# Design review: a nanobody against a Geminicoccus DUF7696 family protein

Target, the DUF7696 family protein: MTGIKVRSELSDEPVDIYSEAWRHECECRYVLDGLHSKESRNRWLYGSPDGAQPADGNFPRGCVAKIRGVEAADRIKAGVLDIIQSRKTRAAASS

Starting nanobody (VHH): DVQLQASGGGSVQAGGSLRLSCVASQNLSNIFYSGWYRQVPGSQRERVALITRATIIYAGSVEGRFTISRDNAKNSIYLQMNNLKPEDSAVYYCRALAKGDYWGQGTQVTVSS

The predicted pose of the binder on its target:
């Protein structure tokens, strides 16, 4: 019935590790923790270090915006920013 | 929960204008990204315009013709579409990006030549 649960950095609540919410968060955590600069994260998501949409709207091969659509890349970017803010809030509360 | 209600679509002749509205149930100033996307059946959604607290970004195909704006007092996001072309015909969706991923129901824009 209940699966294994972990604490979500996005919701600050327990989340089932088999849920779509957790899959999304894991991707955001990978992008944030596995890619060590804003430019590297933008390149992963949008195919360029500034994250700009190309003039012809055709994102470079290999980036999330090309493979899964720009709406998916935007959602991951938003999740990364939310995790950054959540970590700042928790760090301030703990000190 | 944020709920988004899109309106303002319709049929116009090429060269015409429309103004899309998206009303949110909550204050938009706490949302990192919001914007407009469009989709023709069988295609991926295209980002048309994105507005953050500091930045506005347009698709190249609409730059100079479309204007996104935000009215926090009315919890609304707008898309003013001028000089419309047949290739602008699509369902237009508003979106709010924060912890949650909220979409409006879509509003049809049809531009005839």
């Amino acid at each position: 019935m209940t699966g294994i649960k972990v604490r979500s950095e996005l919701s600050d609540e327990p989340v089932d590790i088999y849920s779509e919410a957790w899959r999304h968060e894991c991707e955001c955590r990978y992008v944030l923790d596995g890619l060590h600069s804003k430019e590297s994260r933008n390149r992963w998501l949008y195919g360029s270090p500034d994250g700009a949409q190309p003039a012809d709207g055709n994102f470079p091969r290999g980036c999330v915006a090309k493979i899964r659509g720009v709406e998916a890349a935007d959602r991951i970017k938003a999740g990364v920013l939310d995790i950054i803010q959540s970590r700042k809030t928790r760090a301030a509360a703990s000190s | 929960d944020v709920q988004l209600q899109a309106s303002g679509g319709g049929s116009v002749q090429a060269g015409g204008s429309l103004r899309l509205s998206c009303v949110a149930s909550q204050n938009l100033s706490n949302i990192f990204y919001s914007g407009w996307y469009r989709q023709v059946p069988g295609s991926q959604r295209e980002r048309v315009a994105l507005i953050t607290r500091a930045t506005i970004i347009y698709a190249g195909s609409v730059e100079g013709r479309f204007t996104i704006s935000r009215d926090n007092a009315k919890n609304s996001i707008y898309l003013q579409m001028n000089n419309l072309k047949p290739e602008d015909s699509a369902v237009y969706y508003c979106r709010a990006l924060a912890k949650g991923d909220y979409w409006g129901q879509g509003t049809q824009v049809t531009v005839s030549s």

The starting design lay along a helical stretch of the target from V70 to D82, where acidic E71, D74 and D82 mix with basic R75 and K77 and nonpolar A78 and L81. All structures and binding outcomes described here were computed, and none was measured.

From here on, target residues are marked as such, and all others are the binder's. In the framework, Y37 hydrogen-bonded to target D74, R47 formed a salt bridge with it, and W103 rested against target E71. In CDR3, R95 bonded to the backbone of target E71, L97 covered target D74, R75 and A78, and D101 paired with target R75. In CDR1, F32 met target D82, and Y33 met target K77 and L81. Each mutant was made from, and compared with, the working design, meaning the best design up to that point.

## CDR2 positions 54 and 55, with CDR3 position 99

The T55S/K99S mutant was dropped, as it was predicted to bind far worse. T55 had made no lasting contact, and K99 had only grazed target L10. The mutant could not be placed reliably on the target, a loss that those sparse contacts did not explain.

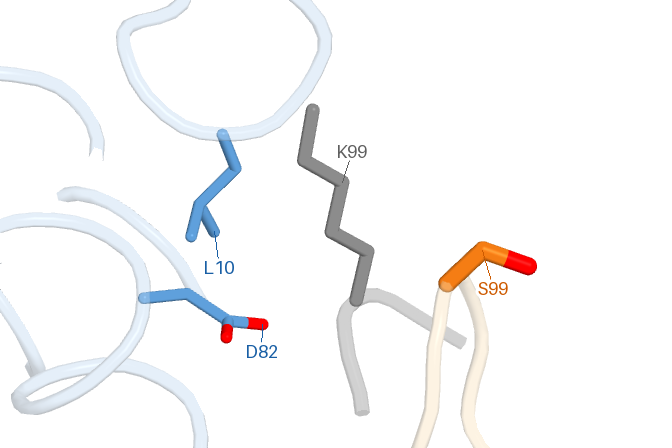
K99S overlaid on the earlier pose near target L10 and D82, with the old side chain gray, the new one orange and target residues blue. In every panel, a dashed line is a polar contact in that particular model; the description keeps to bonds found in a majority of the models.

With A54S/T55S, the predicted interface was far poorer than that of the working design. Neither original residue had held a steady contact, and again no dependable pose emerged. The shared T55S, which removes a methyl group and loosens the local backbone, fell under suspicion but was never tested alone.

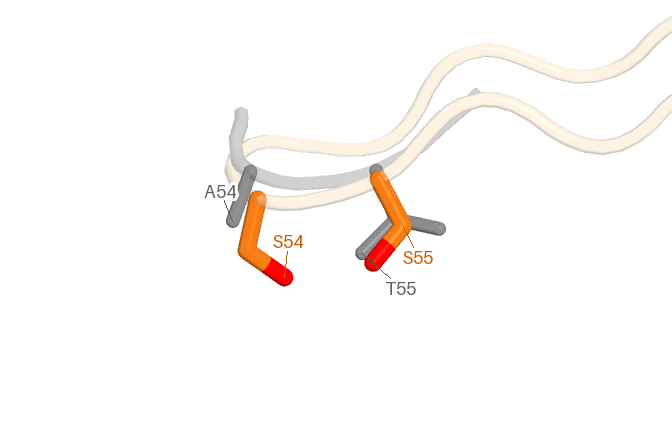
A54S and T55S overlaid on the earlier pose, with no target residue near enough to draw.

## CDR1 and CDR3 along the target helix

Relative to the working design, F32Y/Y33W made the modelled interaction weaker. F32 had leaned on target D82 and Y33 on target K77 and L81, whereas the mutant's placement was uncertain. The bulkier rings may have fitted poorly against the helix.

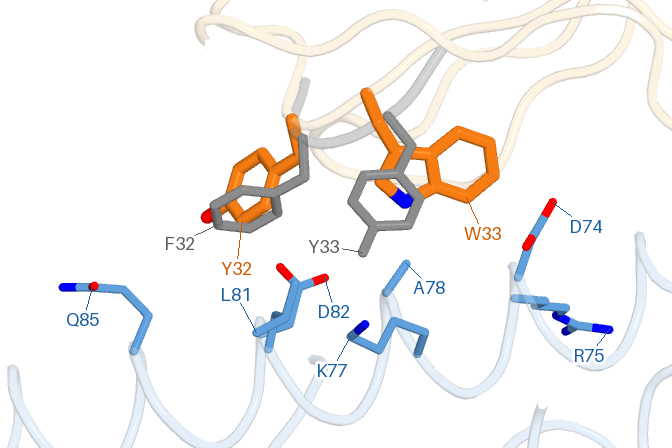
F32Y and Y33W overlaid on the earlier pose, beside target residues including K77, L81 and D82.

For F32L/K99T, the computed strength of binding fell. The mutations replaced the ring against target D82 with a smaller aliphatic group and shortened the side chain near target L10. Without a trustworthy pose, neither could be singled out.

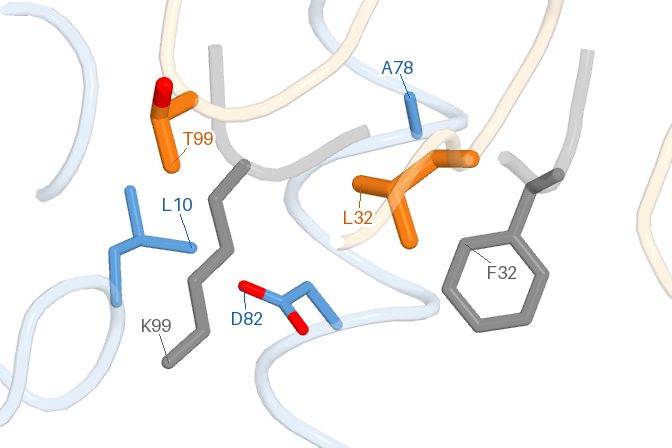
F32L and K99T with target L10, A78 and D82.

Y33M/L97F was predicted to make the nanobody a tighter binder, and it became the working design. The pose shifted: Y33 had lain on target K77 and L81, but M33 covered target D74, R75 and A78, the patch formerly held by L97. F97 kept target R75 and reached target H24, both flat groups that suit an aromatic partner.

Elsewhere, F32 gained target L10, L50 gained target D74 and R53 gained target D82, while D101 stopped packing against target R75. The benefit may have come from this rearrangement as a whole.

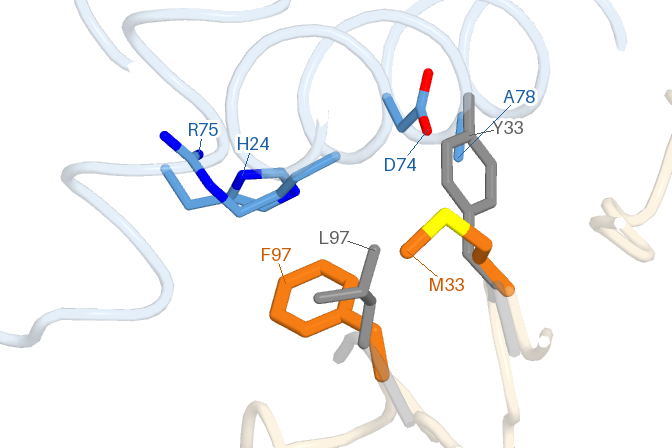
Y33M and L97F with target H24, D74, R75 and A78, the old binder overlaid on the new pose.

## CDR2 and the target's D74 to D82 face

I57F/A59V sharply weakened the predicted affinity. I57 had rested on target K77 and A59 had brushed target Q53, but the mutant had no convincing placement. Both replacements were larger, so crowding was one possible cause.

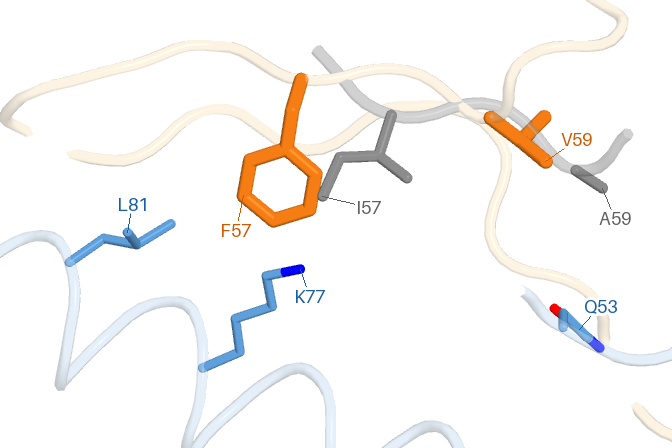
I57F and A59V with target Q53, K77 and L81.

The F32Y/L50N mutant was set aside, with worse binding predicted. Y32 kept the contact with target L10, and N50 exchanged leucine's packing against target D74 for a hydrogen bond. R95 also ceased to sit near the like charge of target R75, which would ordinarily help. The new bond perhaps failed to repay the lost packing and the cost of stripping water from an amide.

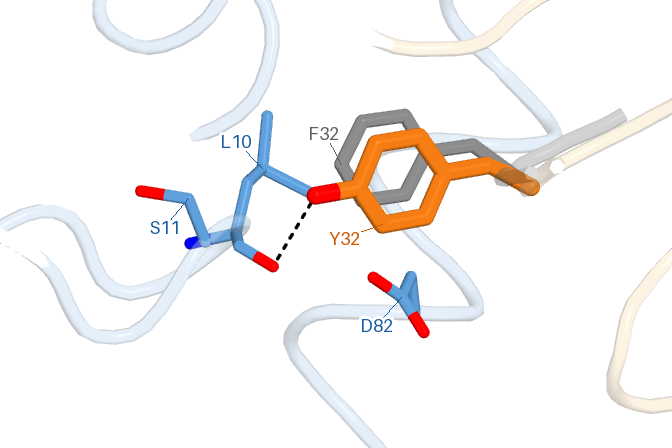
F32Y with target L10, S11 and D82.

The modelled interface of R53E/I57L was far worse than the working design's. R53 had formed a salt bridge with target D82, whereas E53 found no steady partner. The binder adopted a different pose, with position 57 moving from target K77 to target I17. Repulsion between E53 and target D82 was a plausible cause, though I57L may have contributed.

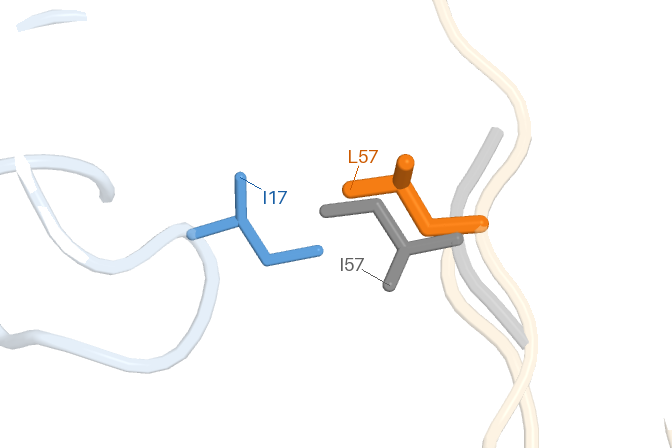
I57L with target I17, the old binder overlaid on the new pose.

## Around target R75, H24 and E20

Compared with the working design, M33F/G100R made the predicted interaction stronger, and both mutations were carried forward. F33 retained target R75 and A78 but gave up target D74. R100 just reached target E20, where glycine had made no contact, and the backbone of D101 gained a hydrogen bond to the same glutamate. A54 lost its packing on target L81. Either the rigid ring over the small target A78 or the positive charge near target E20 could have helped.

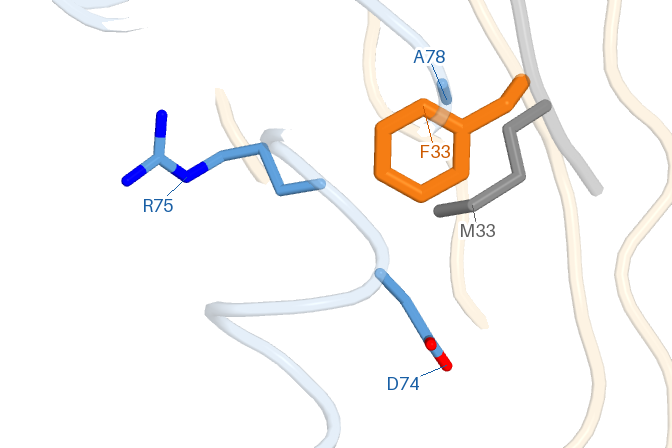
M33F with target D74, R75 and A78.

For F97T/R100G, the expected strength of binding shrank greatly. T97 still touched target R75 but no longer reached target H24, and G100 lost the light contact with target E20. New salt bridges, from R53 to target D82 and from K99 to target E13, did not compensate. The loss suggested that a ring spanning both target residues mattered, although the reversion at 100 confounded this.

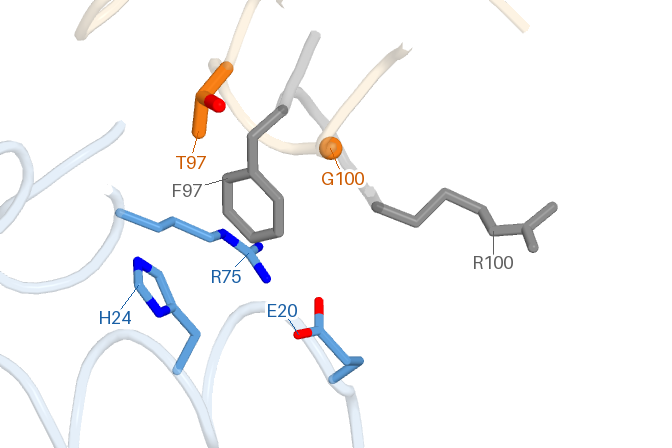
F97T and R100G with target E20, H24 and R75.

R95Y/R100E was computed to give a much looser binder. Y95 stayed against target E71 but lacked arginine's hydrogen bond to its backbone. E100 made no stable contact, possibly because target E20 repelled it. Both F32 and R53 also lost contacts with target L10, and removing the positive charge beside target R75 did not rescue the mutant.

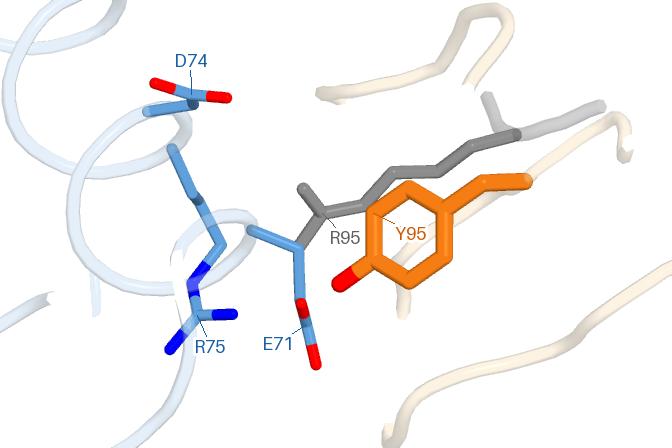
R95Y with target E71, D74 and R75.

F32E/F33Y greatly lowered the modelled affinity. E32 left target L10 for a salt bridge with target R75, and Y33 added target D74 to the contacts of F33. The pose shifted, costing Y37 its packing on target V70 and E71, and L50 its packing on target D74. The new charge pair may have drawn the binder out of a better fit.

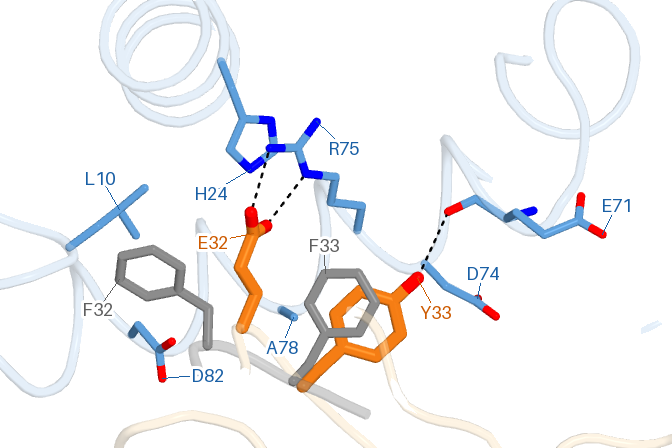
F32E and F33Y among target residues including L10, D74, R75 and A78.

The I31V/F97Y mutant was predicted to bind worse and was not kept. Position 31 had no steady contact before or after, and Y97 met target H24 and R75 as F97 had. However, the backbone bond from D101 to target E20 disappeared, as did Y37's contact with target V70. The added hydroxyl may have nudged CDR3, or V31 may have acted indirectly.

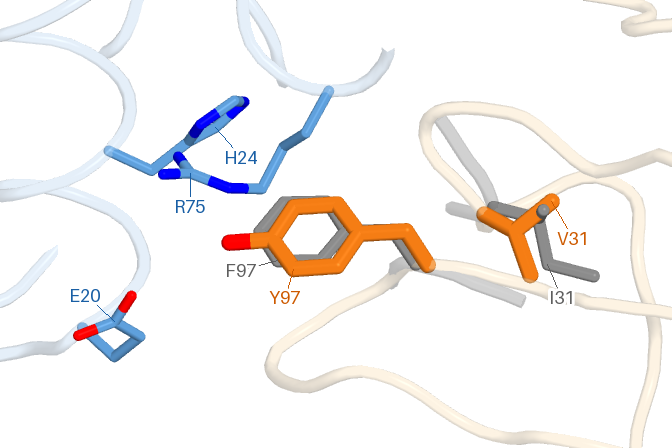
I31V and F97Y with target E20, H24 and R75.

With A59H/D101F, the computed interface fell far below that of the working design. A59 had been at the edge of target Q53, and D101 had bonded to target E20 through its backbone. No reliable pose was obtained, so a distortion of CDR3 or crowding at 59 remained conjecture.

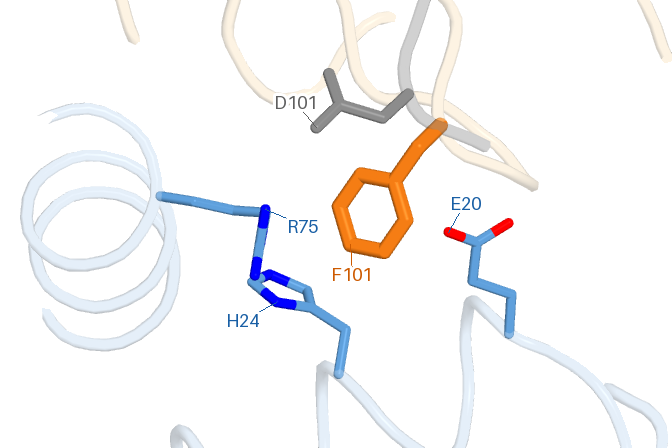
D101F with target E20, H24 and R75.

## Around target D82 and the L10 loop

Relative to the working design, A54S/K99S strengthened the predicted interaction, and this mutant took its place. A54 had only skimmed target L81 and D82. S54 hydrogen-bonded to target D82 through both backbone and side chain and lay against target Q85. S99, like the lysine before it, made only glancing contact with target E20.

T52 also gained a bond to target D82 and F32 reached target H24, although some packing was lost, including I57 on target K77. Small hydroxyl groups suit a carboxylate, so the contacts pointed to S54 without isolating it. Both mutations had earlier fared badly alongside T55S, which further implicated that change, albeit on a different background.

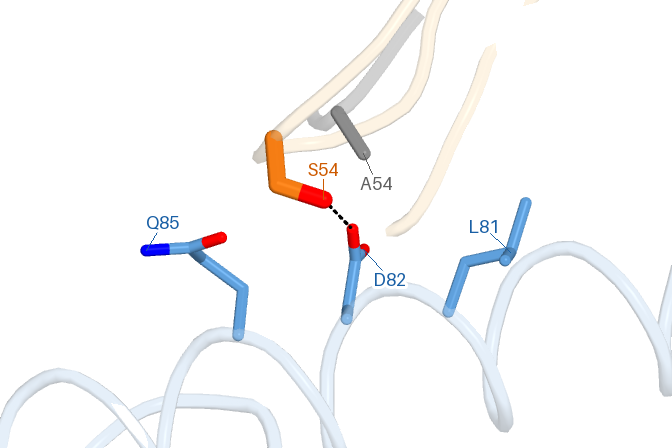
A54S with target L81, D82 and Q85.

For R53M/S99R, predicted binding dropped steeply. M53 kept the backbone bond to target D82 and packed against target L10 and D82, but it could not replace arginine's hydrogen bond to the backbone of target L10. R99 remained marginal at target E20, and F32 lost target H24. The missing bond offered the clearest, though unproven, explanation.

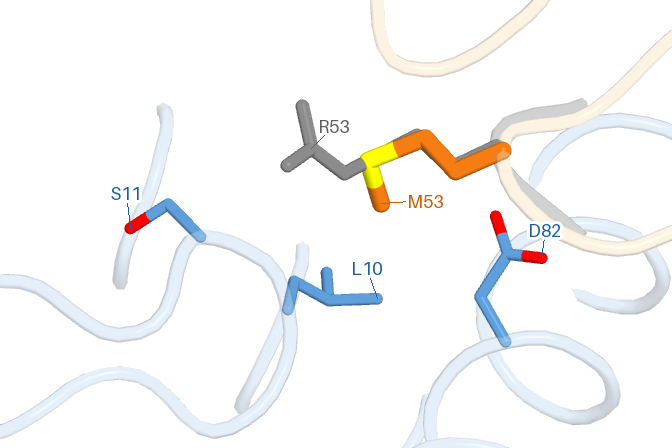
R53M with target L10, S11 and D82.

F32M/L50Q was expected to make the nanobody a far looser binder. M32 preserved the contacts with target L10, A21 and H24, but Q50 only brushed target D74, against which L50 had packed. In the shifted pose, N30 gained target S11 and E13, while F33 lost target A78 and Y37 lost its bond to target D74. As with L50N, a polar residue at 50 accompanied a loss, suggesting a preference for leucine's packing.

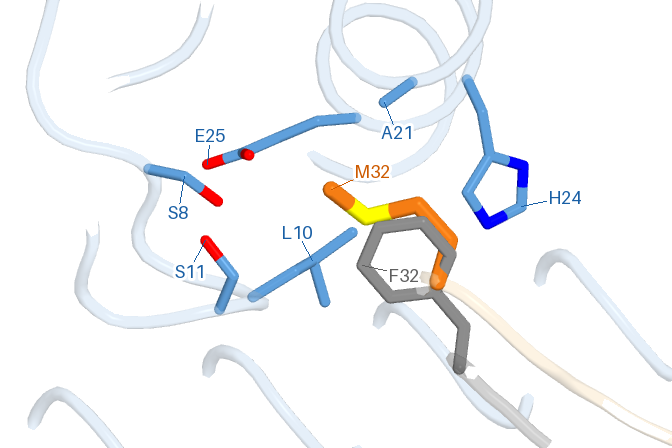
F32M among target residues including L10, A21 and H24.

N30F/F32Y left the predicted affinity about as it was, and the working design stayed unchanged. F30 settled against target S11, whereas N30 had scarcely reached target E13. Y32 kept target L10 and A21 and traded target H24 for target S11. E46 lost target Q53 and I57 lost target L81, so gains and losses may have cancelled. Tyrosine at 32 appeared tolerable in this setting.

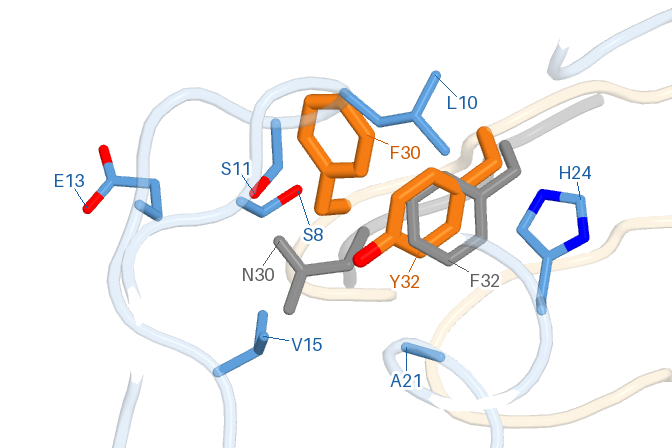
N30F and F32Y among target residues including L10, S11, E13, A21 and H24.

The R53Y/S54Y mutant was discarded, with far worse binding predicted. R53 and S54 had supplied hydrogen bonds to target L10 and D82, and the mutant could not be positioned with confidence. Two large rings probably could not reproduce that compact polar arrangement.

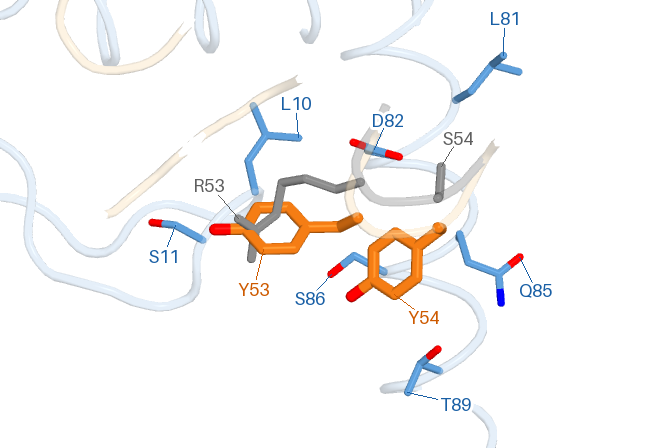
R53Y and S54Y among target residues including L10, D82 and Q85.

## The interface as a whole

The best design was the one reached with A54S/K99S. It differed from the start by Y33F, A54S, L97F, K99S and G100R, and it was predicted to bind far better, with a confidently modelled interface.

Final nanobody: DVQLQASGGGSVQAGGSLRLSCVASQNLSNIFFSGWYRQVPGSQRERVALITRSTIIYAGSVEGRFTISRDNAKNSIYLQMNNLKPEDSAVYYCRAFASRDYWGQGTQVTVSS

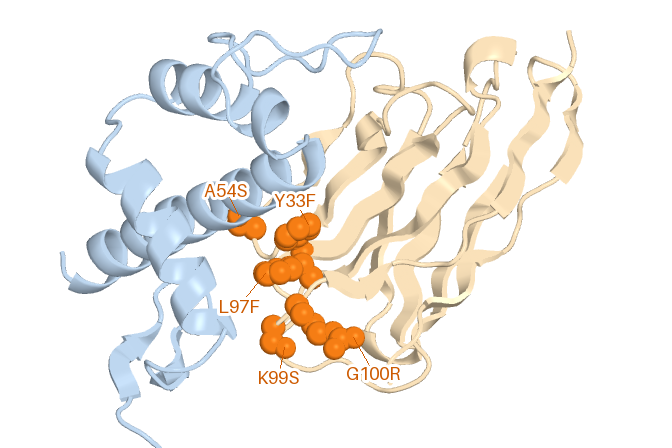
The final complex, with the target pale blue, the binder pale orange and side chains that differ from the start as orange spheres.

The predictions favored a binder that kept Y37, R47, R95 and W103 around target E71 and D74, although of these only R95 was varied. They also favored aromatic packing: F32 on target L10, A21 and H24, F33 on target R75 and A78, and F97 on target H24 and R75. In CDR2 they favored leucine at 50 against target D74, small hydroxyl side chains at 52 and 54 for target D82, and arginine at 53 to reach the backbone of target L10. T55 and I57 covered target L81, while R100 and D101 were best retained near target E20.

Because mutations came in pairs, the cautions are inferences. The predictions disfavored acidic residues at 32, 53 and 100, amides at 50, serine at 55, threonine or tyrosine at 97, and replacement of R53 or R95. They also disfavored large rings at 54, 57 and 101 and added bulk at 59. New salt bridges or hydrogen bonds did not by themselves improve predicted binding, so the safer course was to preserve the existing packing and add polar contacts around it.